A glutamate in a target loop stood out at this binding site, where it accepted hydrogen bonds from the starting nanobody through both its side chain and its backbone. The target was a plasmid stabilization protein from an unclassified Chloroflexota bacterium, or possibly one domain of it. All structures and outcomes here were computed, and none was measured.

Target sequence: MARAIRYHEQFRQDLDERVRWLARDRSPEQSESLQRELRAFIKRVTAFPGLGEEVEKIDTISYRVRLLGEPLPYLVWYSYDEADADGAVSLLMLLHEAQDRARFDPHRFDDE

Starting nanobody: EVQLVESGGGLVQAGGSLRLSCVASGITSRLLLVAWYRQPPGNERDWVATILGDQTSYADSVKGRFTVSRDNAKNTLYLQMNSLEPEDTATYYCWDWRRQIWGQGTLVTVSS

Predicted structure:
């Protein structure tokens, strides 16, 4: 059974910026490709939330990353509650593999 | 202390091949999300390839020529570089996204 999707405000901002950047500085086709690939990822991850690699778990919430795939070098940081089979998948950040190294902060999910 | 050490660089003729290694030491968990970057002489450090679990991604300039892989038993990542061109001349670095650390680099020189 597919889960619902939730968009963190940061993810919405990341996506908007990248869509605008691609359309302005590359081509409308690349911007459409990102959106198409994201839609395909969402379909998969809402059916199989364990799809990505777990980078941290806090209580029952699994925090995971997945490469979005070709043709664009993006990864998606997301989470879901492993104890709640009906819980939503939350999209947290969209990161460009070449440009956003510093925005990935693995310590935000370290055990305390 | 955690360190990444690249090796396998050298001088090679155009059309040739090299295999680079990135060995991690001082860690108890496997390398999950690692990328290769390169810095051509006098230029900025450019993204080359990423490996995340079972996924890989490549910069357009190396796609079809370079292959990234991992040997989990040795905690080692590889970059197989084929059909090398003079434009591939650079110092190659591995980058661990989770720990935010660089290796020291290995120099690849491709002569025409």
């Amino acid at each position: 059974m597919a889960r619902a999707i939730r968009y963190h405000e940061q993810f919405r901002q990341d996506l908007d910026e990248r869509v605008r950047w691609l359309a302005r500085d590359r081509s409308p086709e690349q911007s459409e490709s990102l959106q198409r690939e994201l839609r395909a990822f969402i379909k998969r991850v809402t059916a199989f939330p364990g799809l990505g690699e777990e980078v941290e778990k806090i209580d029952t919430i699994s925090y995971r990353v997945r490469l979005l795939g070709e043709p664009l070098p993006y990864l998606v940081w997301y989470s879901y509650d492993e104890a709640d089979a009906d819980g939503a998948v939350s999209l947290l950040m969209l990161l460009h593999e070449a440009q956003d190294r510093a925005r990935f902060d693995p310590h935000r999910f370290d055990d305390e | 202390e955690v360190q990444l050490v690249e090796s396998g660089g050298g001088l090679v003729q155009a059309g040739g091949s090299l295999r680079l290694s990135c060995v991690a030491s001082g860690i108890t968990s496997r390398l999950l999300l690692v990328a290769w970057y390169r810095q051509p002489p006098g230029n900025e450090r450019d993204w080359v390839a990423t490996i995340l679990g079972d996924q890989t991604s490549y910069a357009d300039s190396v796609k079809g020529r370079f292959t990234v892989s991992r040997d989990n038993a040795k905690n080692t990542l590889y970059l197989q570089m084929n059909s090398l061109e003079p434009e591939d001349t650079a110092t190659y670095y591995c980058w661990d996204w989770r720990r935010q650390i660089w290796g020291q680099g290995t120099l690849v020189t491709v002569s025409s």

Numbering runs sequentially along each chain, not by an antibody scheme. That glutamate was target E97, and the site also took in helical R101, strand residues E53, V55 and L67, and loop residues E70 and F104. Each round was compared with the parent, the best design so far.

## Round 1: G53L/R98E

Binder G53, in CDR2, grazed target E53, while R98, in CDR3, hydrogen-bonded to the backbone of target V55. With both replaced, predicted binding was greatly reduced. The complex could not be modelled reliably. Glutamate cannot donate arginine's hydrogen bond, and leucine may have crowded the glycine's position.

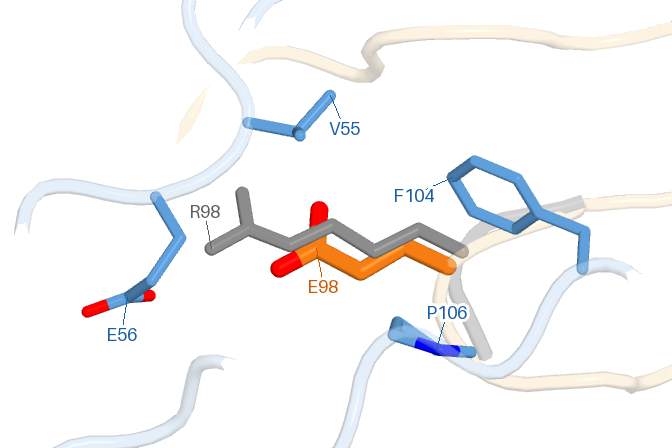
R98E overlaid on the parent's pose near target V55, E56, F104 and P106, with the old side chain gray, the new one orange and target residues blue. The close-ups each come from a single predicted structure, whose polar contacts are dashed; the text goes by what most predictions agree on, which may be fewer bonds.

## Round 2: G53N/D54L

Binder G53 and its neighbor D54 both lay by target E53, the aspartate putting like charges close together. Predicted affinity fell steeply, and no dependable pose emerged. Removing a repulsion should help, so losing glycine or adding leucine presumably cost more.

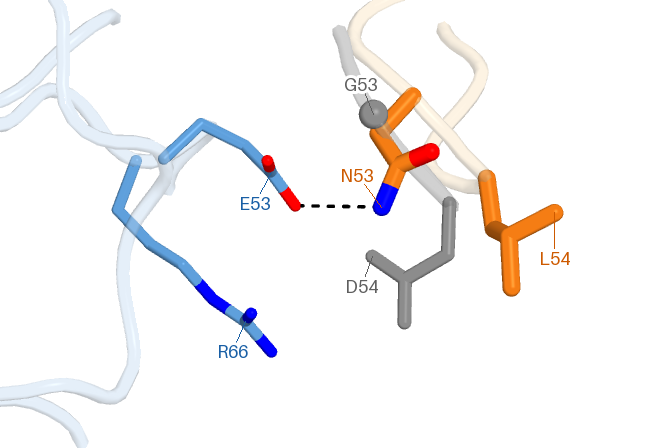
G53N/D54L beside target E53 and R66.

## Round 3: R30S/L52F/R98I

In CDR1, R30 formed a salt bridge with target E53. Binder L52 rested against target E53, V65, R66 and L67, and R98 bonded to the V55 backbone. These substitutions sharply reduced predicted binding. With the pose uncertain, the lost arginines and the bulkier phenylalanine all remained suspects.

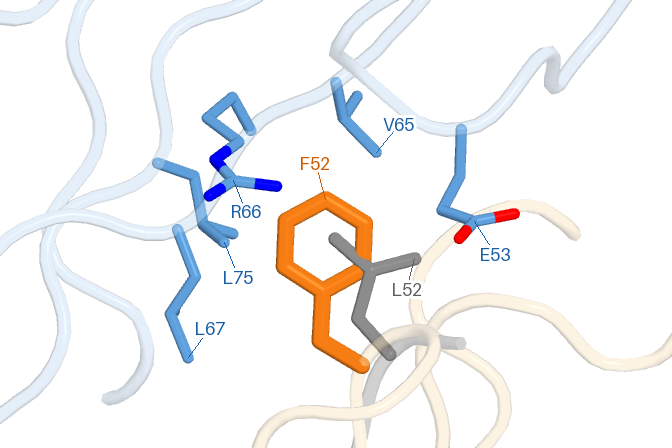
L52F among target E53, V65, R66, L67 and L75.

## Round 4: R30N/L32R/Y58R

Binder R30 held the salt bridge to target E53, L32 touched target E53 and V55, and Y58, in CDR2, had no lasting contact. Predicted binding improved, and the variant became the parent.

N30 made no stable contact, but R32 took over the bridge to E53. R58 lay against target E70, adding a salt bridge and a backbone hydrogen bond, while binder R98 settled against V55. Pairing both glutamates with arginines probably helped, though no substitution was tested alone.

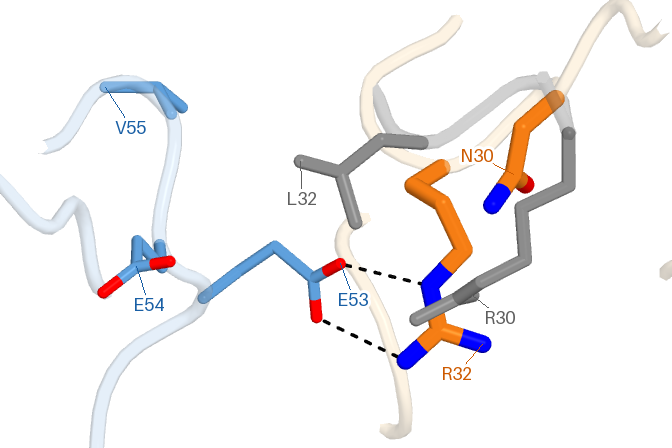
L32R/R30N near target E53, E54 and V55.

## Round 5: L52V/W95Y

Binder L52 lay on target E53 and V65 through L67, and W95, in CDR3, leaned against target R101. Predicted affinity rose, and both substitutions were carried forward.

V52 kept target V65 and L67, and Y95 still met R101, an arginine being a good partner for an aromatic face. Smaller side chains may have let the surfaces fit more comfortably.

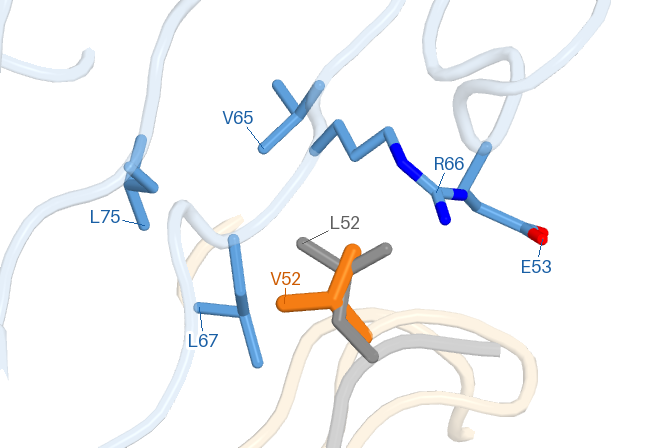
L52V with target E53, V65, R66, L67 and L75.

## Round 6: V34M/D54N

Neither V34, in CDR1, nor D54 consistently touched the target in this parent. Predicted binding was essentially unchanged, so the parent stayed. The new residues made no lasting contact either, which likely explains the indifference.

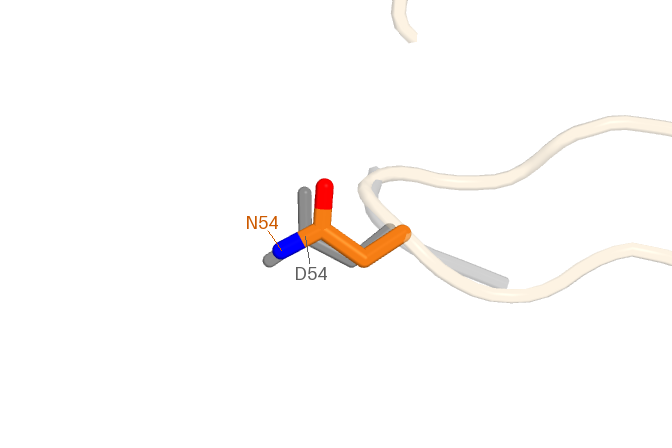
D54N, with no target residue close enough to be drawn.

## Round 7: G53N/Q55L/S57D

In CDR2, G53 brushed target E53, Q55 lay along target R66 and L67 and bonded to the L67 backbone, and S57 hydrogen-bonded to target E97. Predicted affinity fell a long way, and the pose was unreliable. Leucine has no polar side-chain group, and aspartate would face a like charge at E97, so several causes were plausible.

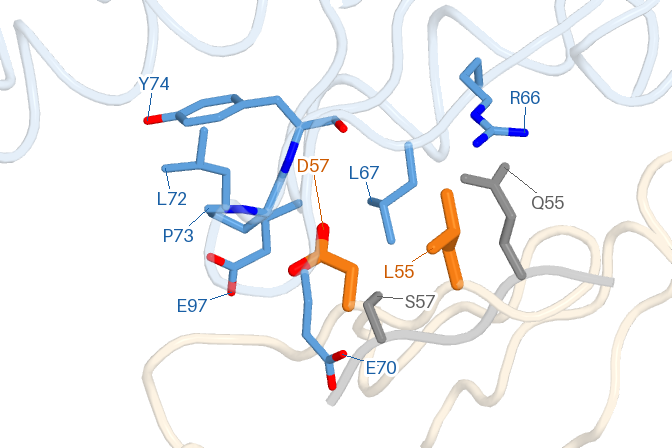
Q55L/S57D near target R66, L67, E70 and E97.

## Round 8: L33W/S57K/Y95A

Binder L33, in CDR1, touched target F104, S57 bonded to target E97, and Y95 met target R101. The result was a large reduction in predicted binding.

W33 reached target V55, L75 and W77. K57 left E97 to lie on target L67 and bond to the backbones of L68 and L72, while A95 lost R101. Binder R58 also lost its polar bonds to E70, and framework W47 its contact with target A98. The new contacts apparently could not replace the old.

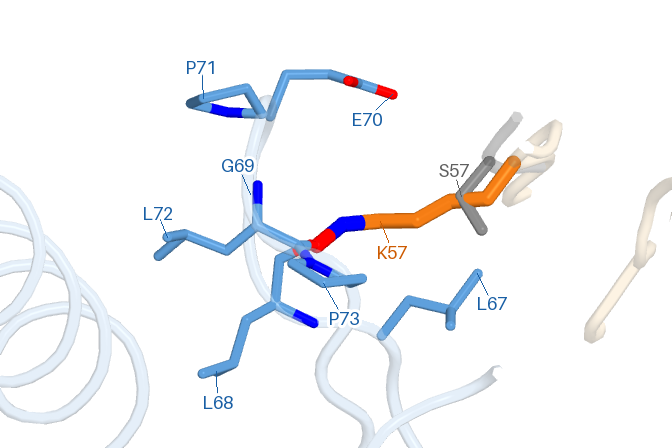
S57K beside the target stretch from L67 to P73.

## Round 9: L33M

Binder L33, whose partner was target F104, was replaced alone. Predicted affinity rose, making this the new parent. M33 kept F104 and also reached target V65 and L75. Its unbranched, flexible side chain probably filled this hydrophobic patch better than leucine.

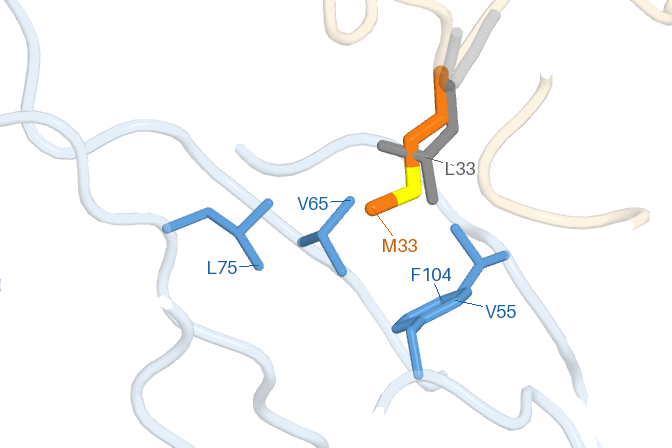
L33M among target V55, V65, L75 and F104.

## Round 10: V52L

Binder V52, now touching target E53, V65 and L67, reverted to leucine. Predicted binding was reduced, and valine stayed.

L52 touched target V65, R66 and L67, and binder D54 gained a salt bridge to R66. However, M33 lost target L75, R58 stopped lying against E70, and binder W97 lost target D100. The larger residue seemed to nudge the interface out of place, suggesting that valine had contributed in round 5.

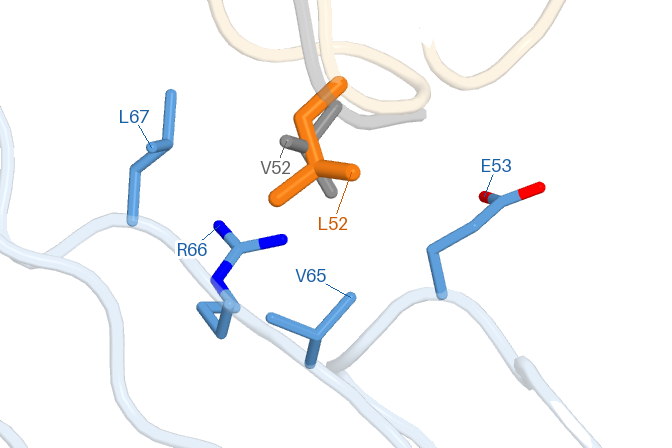
V52L against target E53, V65, R66 and L67.

## Round 11: R32Y/M33L/T56D

Binder R32 bridged to target E53, M33 touched target V65, L75 and F104, and T56, in CDR2, skimmed target L67. Predicted affinity fell markedly.

Y32 touched E53 and V55 and bonded to the V55 backbone, but offered no salt bridge. L33 missed V65, D56 brought negative charge near target E70, and binder V52 lost E53. Poorer charge matching probably compounded the return to leucine.

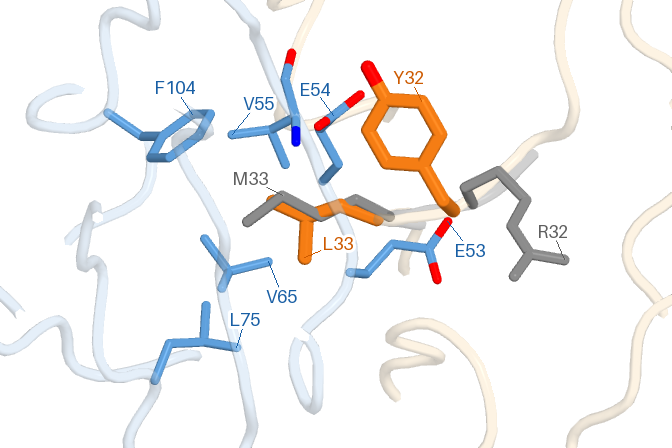
M33L/R32Y near target E53, V55, V65, L75 and F104.

## Round 12: G53T/S57I/R58E

Binder G53 sat at the edge of target E53, S57 bonded to target E97, and R58 paired with target E70. Here predicted binding was heavily reduced.

T53 hydrogen-bonded to E53, and I57 traded the E97 bond for contact with target L67 and P71 through P73. E58 faced a like charge at E70, while binder M33 and V52 lost packing. The reversed charge and missing E97 bond likely outweighed the gains.

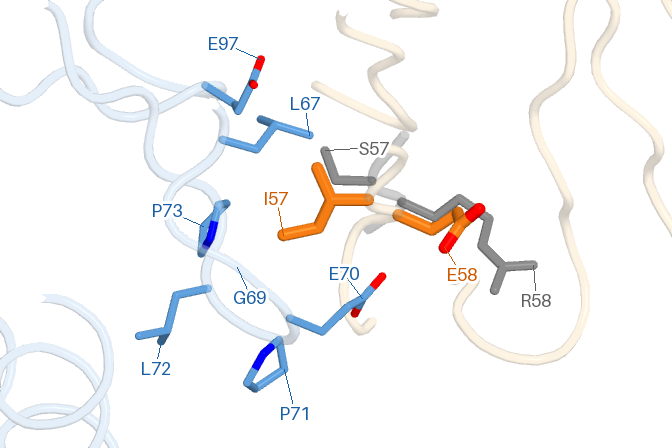
S57I/R58E near target L67, E70, P73 and E97.

## Round 13: R32F/S57H/Y95E

Binder R32, S57 and Y95 engaged target E53, E97 and R101, respectively. Replacing them brought a steep fall in predicted affinity, with no trustworthy pose. Glutamate might have paired with R101, but any benefit was evidently too small to offset the other changes.

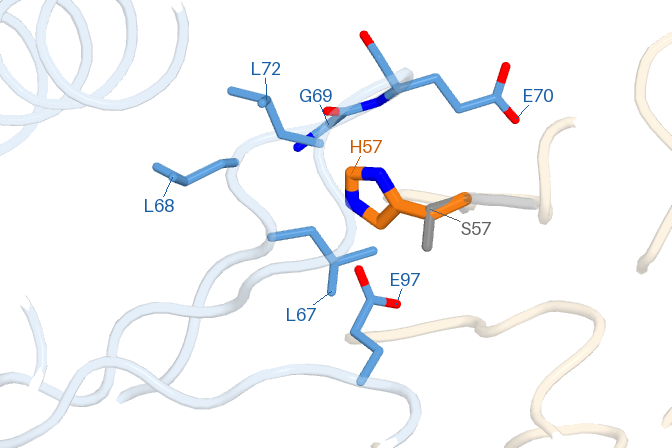
S57H overlaid on the parent's pose near target L67, E70, L72 and E97.

## Round 14: T50S/Q55Y/R98I

In CDR2, T50 bonded to target E97 and Q55 to the L67 backbone, while binder R98 touched and bonded to target V55. Predicted binding was much reduced, and the model found no convincing arrangement. Serine keeps a hydroxyl, so the more drastic substitutions at 55 and 98 were likelier causes.

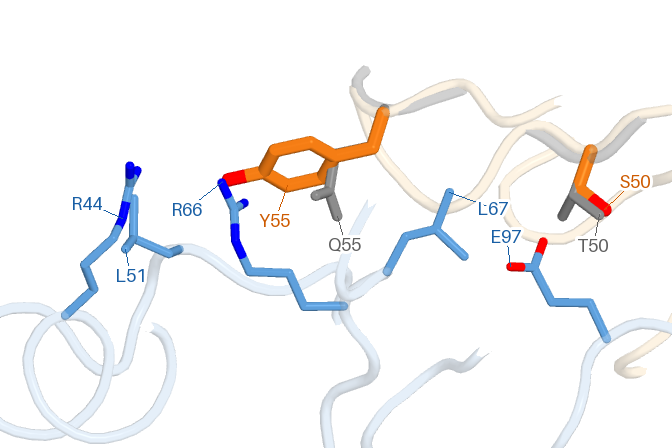
Q55Y/T50S overlaid on the parent's pose near target R66, L67 and E97.

## Round 15: G53H/Y95Q/W97R

Binder G53 lightly touched target E53, and Y95 met R101. Binder W97, in CDR3, nestled among target L75, E97, D100, R101 and F104. Predicted affinity fell drastically. The pose was too uncertain to read, but losing aromatic surface and placing another positive charge by R101 could both have hurt.

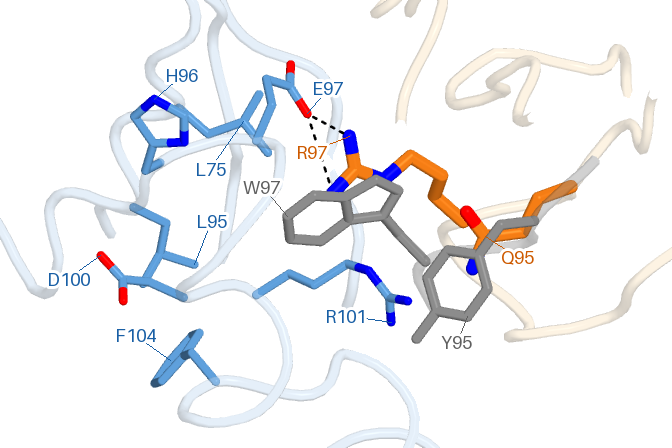
W97R/Y95Q near target L75, E97, D100, R101 and F104.

## Round 16: R98K/Q100M

Binder R98 bonded to the backbone of target V55, and Q100, also in CDR3, to those of target R101 and F104. Predicted binding was reduced.

K98 still touched V55, bridged to target E53 and bonded to the E54 backbone, while M100 merely rested on target P106. Binder M33 gained V55 but lost L75, V52 lost V65, and W97 lost D100. The original backbone bonds may have held CDR3 in a better position.

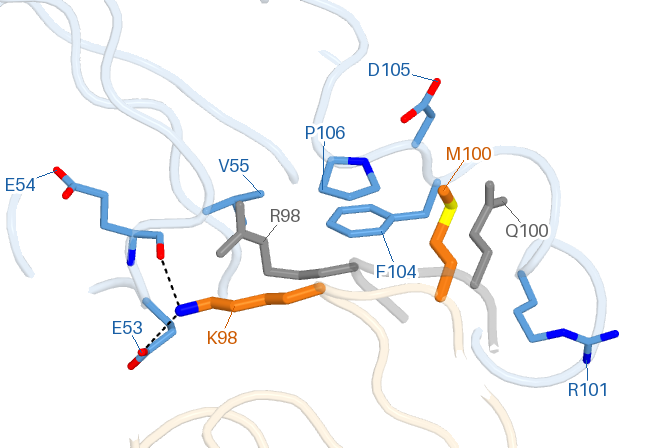
R98K/Q100M near target E53, V55, R101, F104 and P106.

## Round 17: Y95G

Binder Y95, lying against target R101, was the only residue changed. Predicted affinity fell sharply. G95 made no lasting contact, leaving framework R45 near the like charge of R101, and packing on target L75 and E70 was also lost. The ring probably both supported R101 and steadied the surrounding interface.

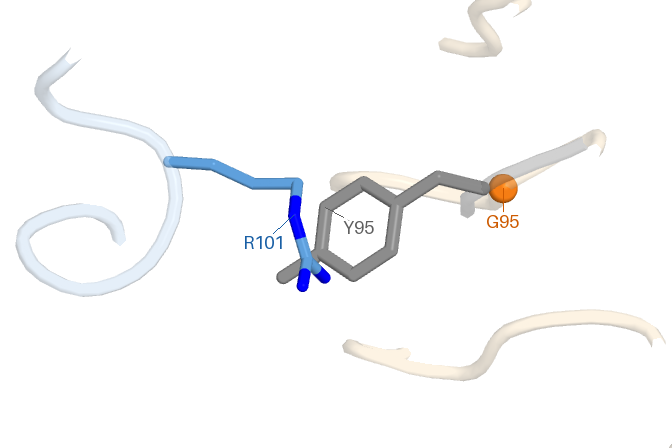
Y95G beside target R101.

## The resulting design

The best design came from round 9 and carried R30N/L32R/L33M/L52V/Y58R/W95Y. Its predicted binding was greatly improved over the start, and its interface was modelled with confidence.

Final nanobody: EVQLVESGGGLVQAGGSLRLSCVASGITSNLRMVAWYRQPPGNERDWVATIVGDQTSRADSVKGRFTVSRDNAKNTLYLQMNSLEPEDTATYYCYDWRRQIWGQGTLVTVSS

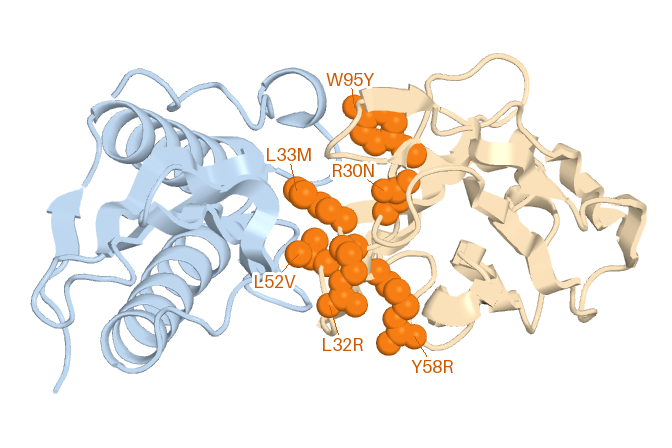
The final complex, with the target pale blue, the binder pale orange and side chains that differ from the start as orange spheres.

## What this target wants

The predictions favored arginines at binder positions 32 and 58, facing target E53 and E70, and small hydroxyl residues at 50 and 57, bonding to target E97. Around target R101 they favored aromatics: binder Y95 and W97, supported by the untested framework residues Y37 and W102, with W47 against nearby P73, E97 and A98. The hydrophobic patch of target V65, L67, L75 and F104 suited methionine at binder 33 and compact valine at 52. Binder Q55, R98 and Q100 supplied hydrogen bonds to the target backbone.

The clearest things to avoid, each tested alone, were glycine at binder 95 and leucine at 33 or 52. The predictions also argued against acidic residues near target E70 or E97, and against replacing binder G53, S57 or R98. Every variant at those positions lowered predicted affinity, although each carried other substitutions that may have shared the blame.